Mutating a minibinder against a glutathione S-transferase family protein

The target was a glutathione S-transferase family protein from Pseudomonadota.

Target sequence: MITLYHSVSARSFRPLWTLEELGLRHGIDYELRMLPFPPRVHCREYLAINPLGTVPAFFDGDVRMTESAAICQYLVSRHAPSPLEVKPDEPAYGAWLNWLYFGEATLTFPQTLVLRYRHMEPEERRLPQAAEDYQKWFLARLRAVDAALPGCEYLCADRFT

Starting binder sequence: LKKKPNLFTAFILEGPGLFISPENPSLKDIRKGFRLLIKAIRKELGDDKKDLIQYLRAGFKREKEIERKFNPNDEDDEEDDE

This is the structural model for those sequences.
């Protein structure tokens, strides 16, 4: 049984979208557990399930995962054959892997700092210069996405992946 | 050409609604967060990022569609298309 812990608009949306695009059915193929954000503050019982206190938390029998990109890769590989998966022998495989980890590491990191230090911390703990710098850093990194888009309908592999 | 989303689209924005309402974002907050992103892209990257904006908009529409499925009491006008 697949169980996903999700907060609206959070990083856990990534595996949720993957489940839906694979055609897995809520209540039949997977269960969704909704949490307030951040759950480590507003749902301390959750720490018994995921000591990191983060979303996502993902379970597939004995498999436990917390990294959204790893969960997405796990899901598309475990539900093969699937058009969502780019297989190792496909020309686009390297690009597919790189986009996945680019999203998790390169794009997500600066956004987390903007969110924390502009919107979530109490006013006296906010760091407006850091938030501004990391927002500019994130936007500059979007140039790589923009550069990859001309001449294609899909970012990678000429299909939804 | 119309750009279509992929799963990577969800990795571009960490919680557009969270930037509006960190605790309990609504579907309207997701839309507001997306609009803030587009404004920031135009200001910082320039007005000529049509493909990037189309790609992000397609992803935002899919995200809103999926989140509505699991938040049926949330109030947002689905007919507000671009």
């Amino acid at each position: 049984m697949i169980t996903l812990y999700h907060s609206v608009s959070a990083r856990s949306f990534r595996p949720l979208w993957t489940l839906e695009e694979l055609g897995l059915r809520h209540g039949i193929d997977y269960e969704l557990r909704m949490l307030p954000f951040p759950p480590r503050v507003h749902c301390r019982e959750y720490l018994a399930i995921n000591p990191l206190g983060t979303v996502p938390a993902f379970f597939d029998g004995d498999v436990r995962m917390t990294e959204s990109a790893a969960i997405c890769q796990y899901l598309v590989s475990r539900h093969a054959p699937s058009p969502l998966e780019v297989k190792p022998d496909e020309p686009a495989y390297g690009a597919w892997l790189n986009w996945l980890y680019f999203g998790e590491a390169t794009l997500t990191f600066p956004q987390t700092l903007v969110l924390r230090y502009r919107h979530m911390e109490p006013e006296e703990r906010r760091l407006p210069q850091a938030a501004e710098d990391y927002q500019k850093w994130f936007l500059a990194r979007l140039r790589a996405v923009d550069a990859a888009l001309p001449g294609c309908e899909y970012l990678c592999a000429d299909r939804f992946t | 050409l119309k750009k279509k989303p992929n799963l990577f689209t969800a990795f571009i924005l960490e919680g557009p609604g969270l930037f509006i309402s960190p605790e309990n974002p609504s579907l309207k907050d997701i839309r507001k967060g997306f609009r803030l992103l587009i404004k920031a892209i135009r200001k910082e990257l320039g007005d000529d990022k049509k493909d990037l904006i189309q790609y992000l908009r397609a992803g935002f529409k899919r995200e809103k569609e999926i989140e509505r499925k699991f938040n049926p009491n949330d109030e947002d006008d689905e007919e507000d298309d671009e």

All structures and effects described here were predicted by computation and judged at the binding interface, not measured.

When introduced into the binder, N6D impaired predicted binding. This loop asparagine had only grazed the target around W17 and F160. Aspartate rested against target F160, but contacts elsewhere were lost, including binder I12 against target L107. A negative charge may have been unwelcome in these largely nonpolar surroundings.

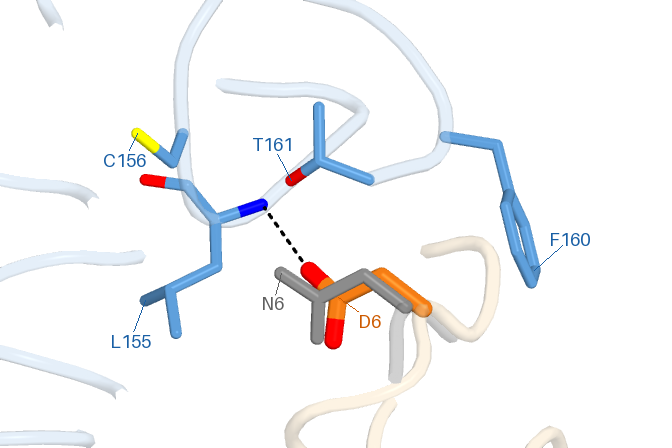
N6D near target L155, C156, F160 and T161, with the old side chain gray, the new one orange and target residues blue. Each close-up shows one of several predicted models, with close polar atoms joined by dashes; the text counts only contacts that most of the models share.

For I41G+L52V, the predicted verdict was strongly unfavorable. Binder I41 in helix 2 had touched target L142, while binder L52 in helix 3 had lain against target V145, D146 and L149. The variant could not be placed reliably on the target. Lost hydrophobic bulk and a helix loosened by glycine were both plausible causes.

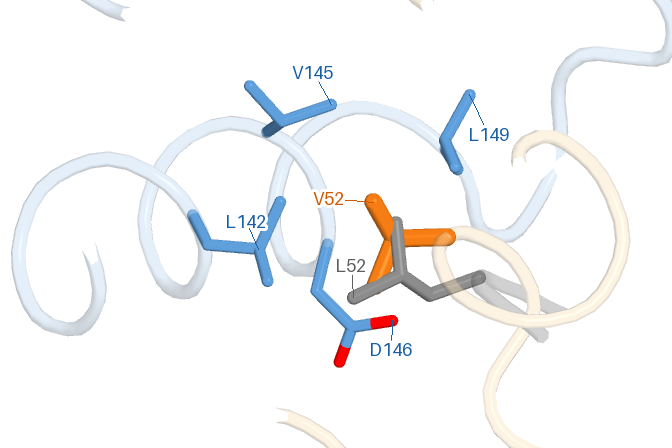
L52V with target L142, V145, D146 and L149.

Following L52R, predicted binding was reduced. Arginine formed a salt bridge with target D146 but gave up leucine's contact with target V145, and binder K3 and K4 lost their hydrogen bonds to the target backbone. The new charge pair apparently did not repay those losses.

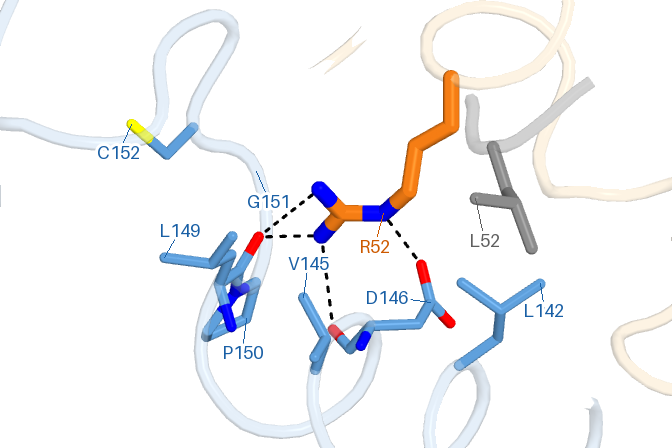
L52R with target V145, D146, L149 and their neighbors.

Introducing E23Q+I66S lowered the binder's predicted affinity. Glutamine at loop position 23 kept the hydrogen bond to target H42 and added a backbone one to target F37. In helix 3, I66 had covered target F13, L16, W17 and E20, whereas serine reached only F13. Uncovering that mostly hydrophobic patch was a likely cost, although neither mutation was tested alone.

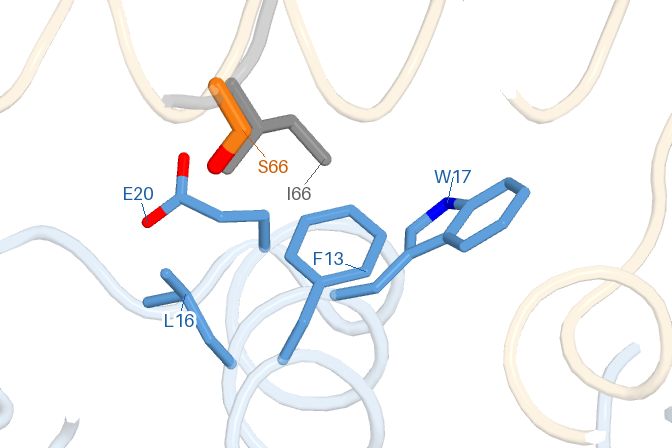
I66S with target F13, L16, W17 and E20.

Applied to the binder, L37F was predicted to be beneficial. Leucine in helix 2 had reached only target F138, while phenylalanine spanned target F138, L139 and L142. The larger ring probably covered this nonpolar helix face more fully, outweighing the loss of backbone hydrogen bonds from binder A10 and F11 to target R14. This variant became the parent sequence, the basis for further mutation.

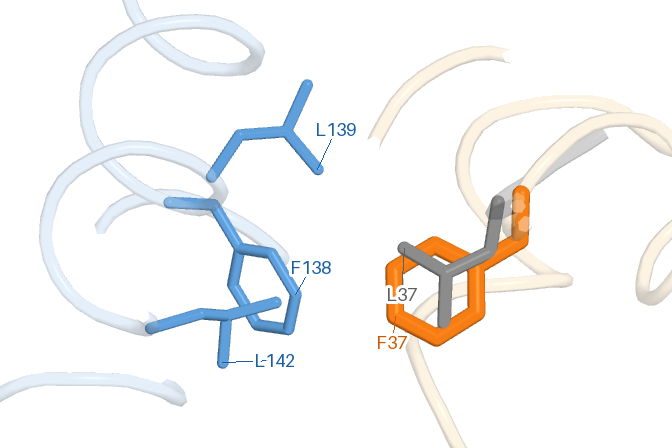
L37F with target F138, L139 and L142.

The binder carrying L7A roughly matched the parent sequence in predicted binding. Leucine in helix 1 had touched target T18 and F160, and alanine touched target W17 and F160. A large side chain seemed unnecessary here, but with no clear gain the mutation was not kept.

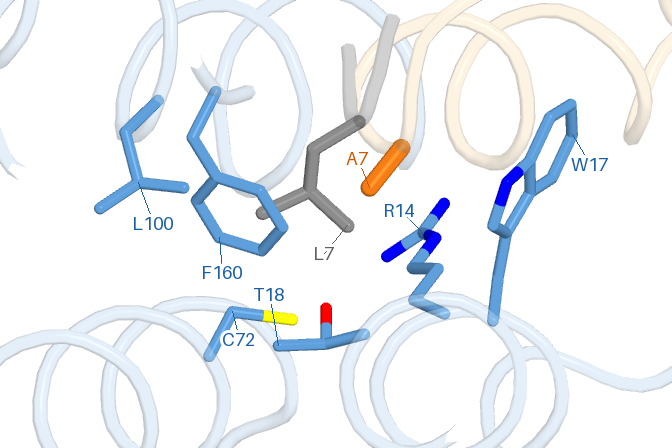
L7A with target W17, T18, F160 and nearby residues.

When introduced together, P22I+L52R severely impaired predicted binding. The loop proline had nestled against target F37, L115, H119 and M120, whereas isoleucine found no lasting contact. Binder R52 again paired with target D146 and lost target V145. Since L52R had already hurt an earlier parent sequence, both mutations may have contributed.

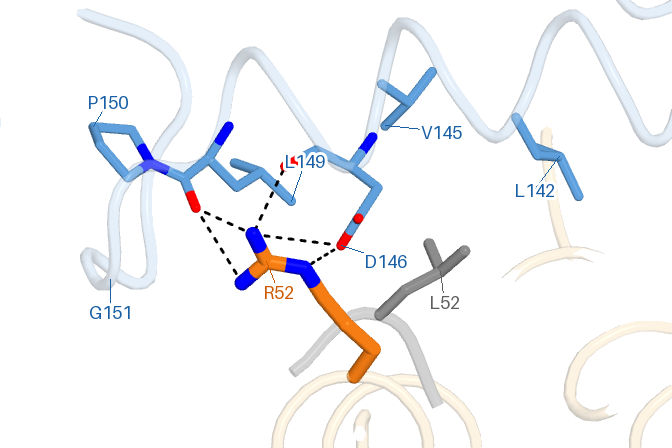
L52R with target L142, V145, D146 and L149.

For E63K+K64M, the computed verdict was favorable. In helix 3, E63 had touched only target F13. Lysine kept that contact and added packing and a hydrogen bond with target S9, as its long chain and terminal amine allowed. Binder position 64 had no persistent contact before or after. The new bond offered a plausible explanation, but the two effects were not separated. Both mutations joined L37F in the parent sequence.

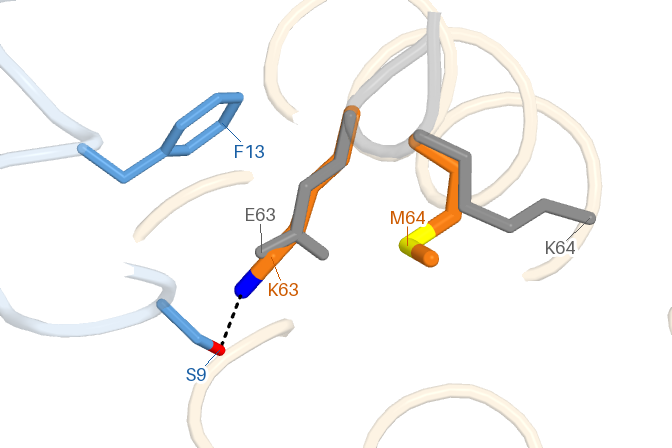
E63K+K64M with target S9 and F13.

Following G15A, predicted binding was enhanced. Glycine in helix 1 had only brushed target F138. Alanine packed against that ring, and its backbone formed a hydrogen bond with target Q111. The added methyl group may have filled a small gap while also steadying the helix. G15A was carried forward.

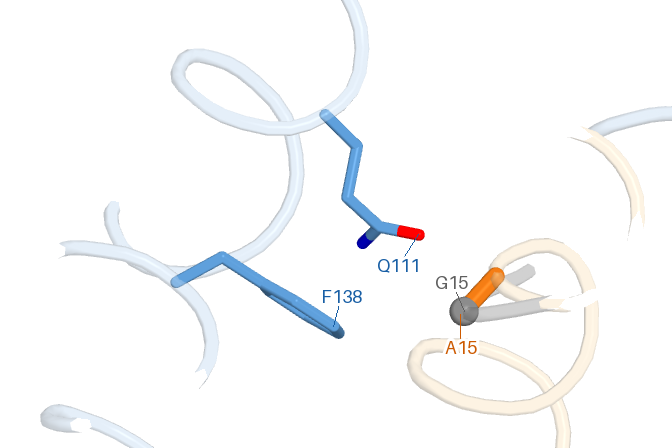
G15A with target Q111 and F138.

Introducing K3E lowered the binder's expected affinity. This lysine in the N-terminal loop had formed hydrogen bonds with the backbone of target L149 and C152. Glutamate, whose side chain cannot donate such bonds to carbonyls, held no stable contact, and neighboring binder K4 lost its backbone bond to target E153. The lysine thus appeared to help anchor the loop.

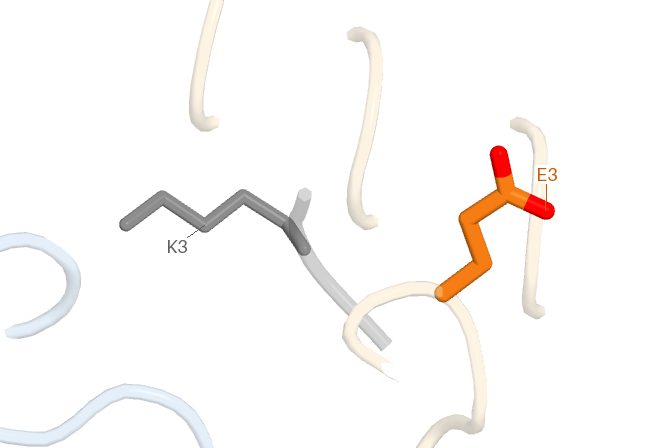
K3E, with the old binder laid onto the new pose and no target residue close enough to be drawn.

Applied to the binder, F11K+E67L was predicted to be highly detrimental. F11 in helix 1 had sat among target R14, A69, L100, G103 and E104. Lysine gained a salt bridge to target E104 and a hydrogen bond to target T108, but left the nonpolar A69 and L100. In helix 3, E67L removed hydrogen bonds to target H6 and the S9 backbone. Either loss could have mattered, and the new polar contacts did not rescue the variant.

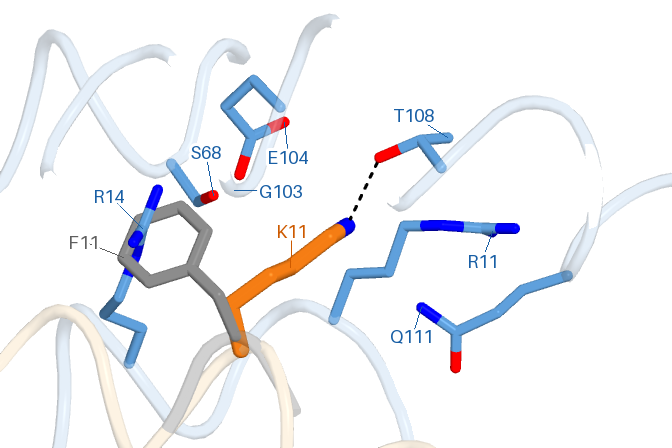
F11K with target R14, G103, E104, T108 and nearby residues.

The binder carrying N6W underperformed the parent sequence in predicted binding. Despite its size, tryptophan only skimmed target W17, and binder K3 lost its hold on target L149. Together with N6D, this suggested that asparagine suited the shape of the loop, even though it made little direct contact.

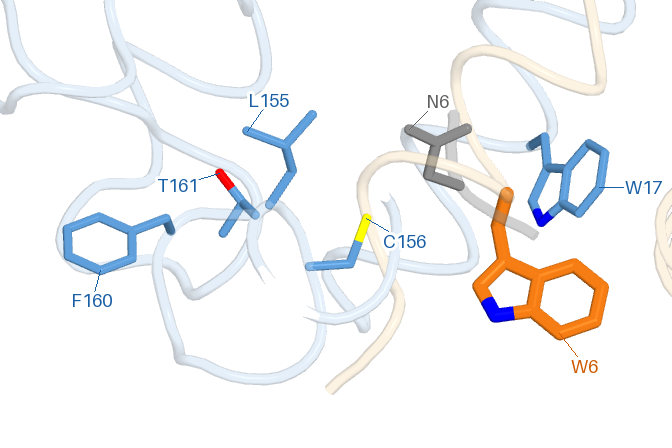
N6W with target W17, L155, C156, F160 and T161.

When introduced into the binder, F11Y greatly impaired predicted binding. Tyrosine kept the contacts with target R14, G103, E104 and Q111 but, like lysine, lost target A69 and L100. Only a hydroxyl group had been added, so this end of the pocket probably had little tolerance for a polar tip.

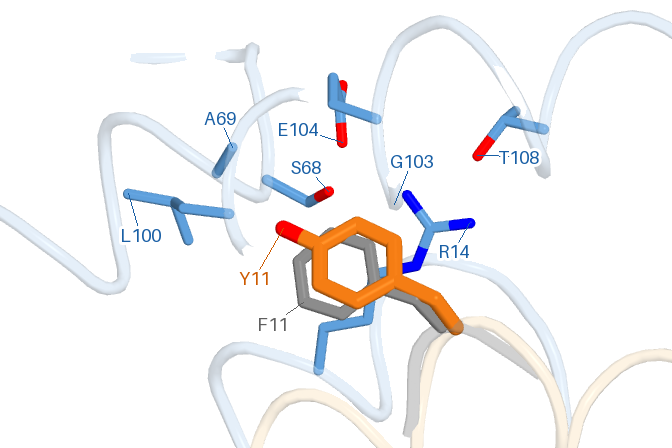
F11Y with target R14, A69, L100, G103, E104 and nearby residues.

For F19D+Y55L, the modelled verdict was unfavorable. In helix 1, F19D exchanged packing against target Q135 for a salt bridge with target R118. In helix 3, Y55 had spanned target V145, L149 and L155, of which leucine retained only L149. Reduced aromatic packing may have explained the result, though the share of each mutation was unknown.

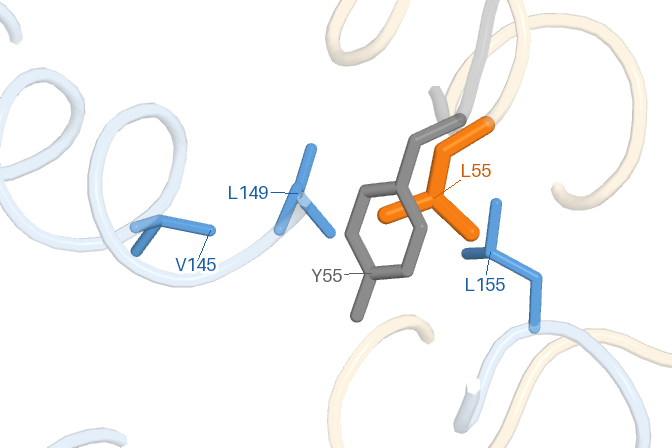
Y55L with target V145, L149 and L155.

Following G59F+K69H, both in helix 3, predicted binding was reduced. Phenylalanine leaned on target W17, which glycine had hardly reached, but histidine lost the lysine's salt bridge to target E20. Binder L1 and K3 also lost packing. The missing charge pair, crowding by the new ring, or both could have been responsible.

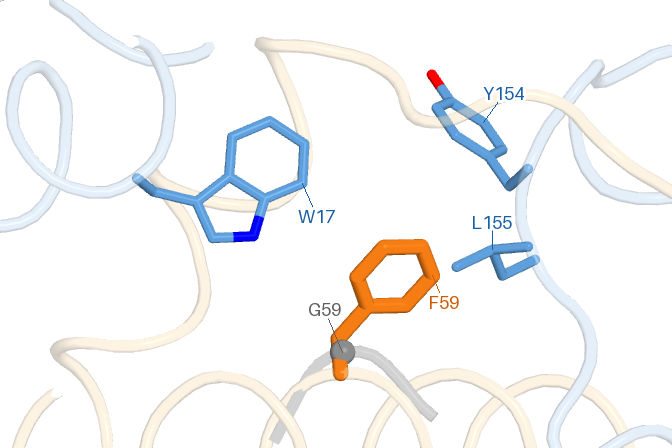
G59F with target W17, Y154 and L155.

Introducing G59S sharply lowered the binder's predicted affinity. Serine, like glycine, made only glancing contact with target W17, so the local contacts did not explain so large an effect. Binder L1 lost its packing against target C152 and E153, as in the variant containing G59F, and binder K4 lost its backbone bond to E153. A side chain at position 59 may have disturbed how the N-terminal loop was seated.

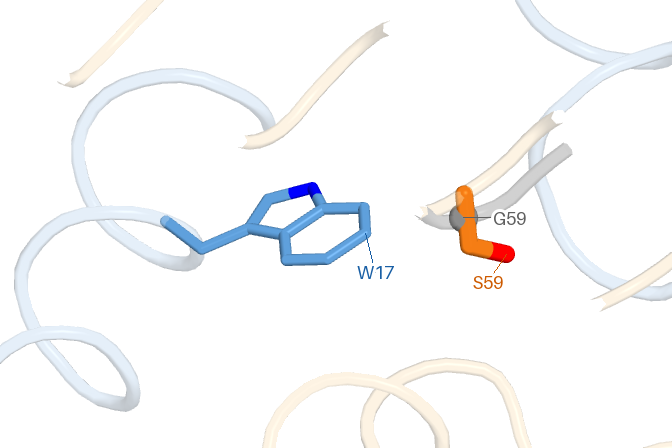
G59S with target W17.

The best design overall carried G15A+L37F+E63K+K64M. It was predicted to bind far better than the starting binder, and its interface was modelled with confidence.

Final binder sequence: LKKKPNLFTAFILEAPGLFISPENPSLKDIRKGFRLFIKAIRKELGDDKKDLIQYLRAGFKRKMEIERKFNPNDEDDEEDDE

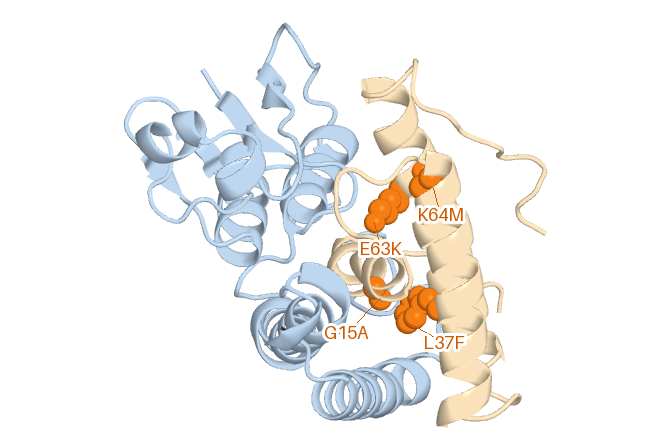
The whole final complex, with the target pale blue, the binder pale orange and the side chains of G15A+L37F+E63K+K64M as orange spheres.

Against this target, the predictions favored closely fitted nonpolar packing. Binder position 11 called for phenylalanine reaching target A69 and L100. Phenylalanine at binder 37 and alanine at 15 suited the surface around target F138, while position 7 accepted either leucine or alanine. Leucine at binder 52 was preferred beside target V145. Evidence from paired mutations also supported keeping binder P22 against target L115 and M120, I41 against target L142, Y55 against target V145 and L155, and I66 against target F13 and W17.

Among polar contacts, the predictions favored lysine at binder 3 for bonding to the target backbone. Less certainly, because they were changed in pairs, they favored binder K63 and E67 near target S9 and H6, and binder K69 opposite target E20. They disfavored polar groups at binder 11, the replacements tried for binder N6 and G59, and variants that gained a salt bridge while giving up hydrophobic contact.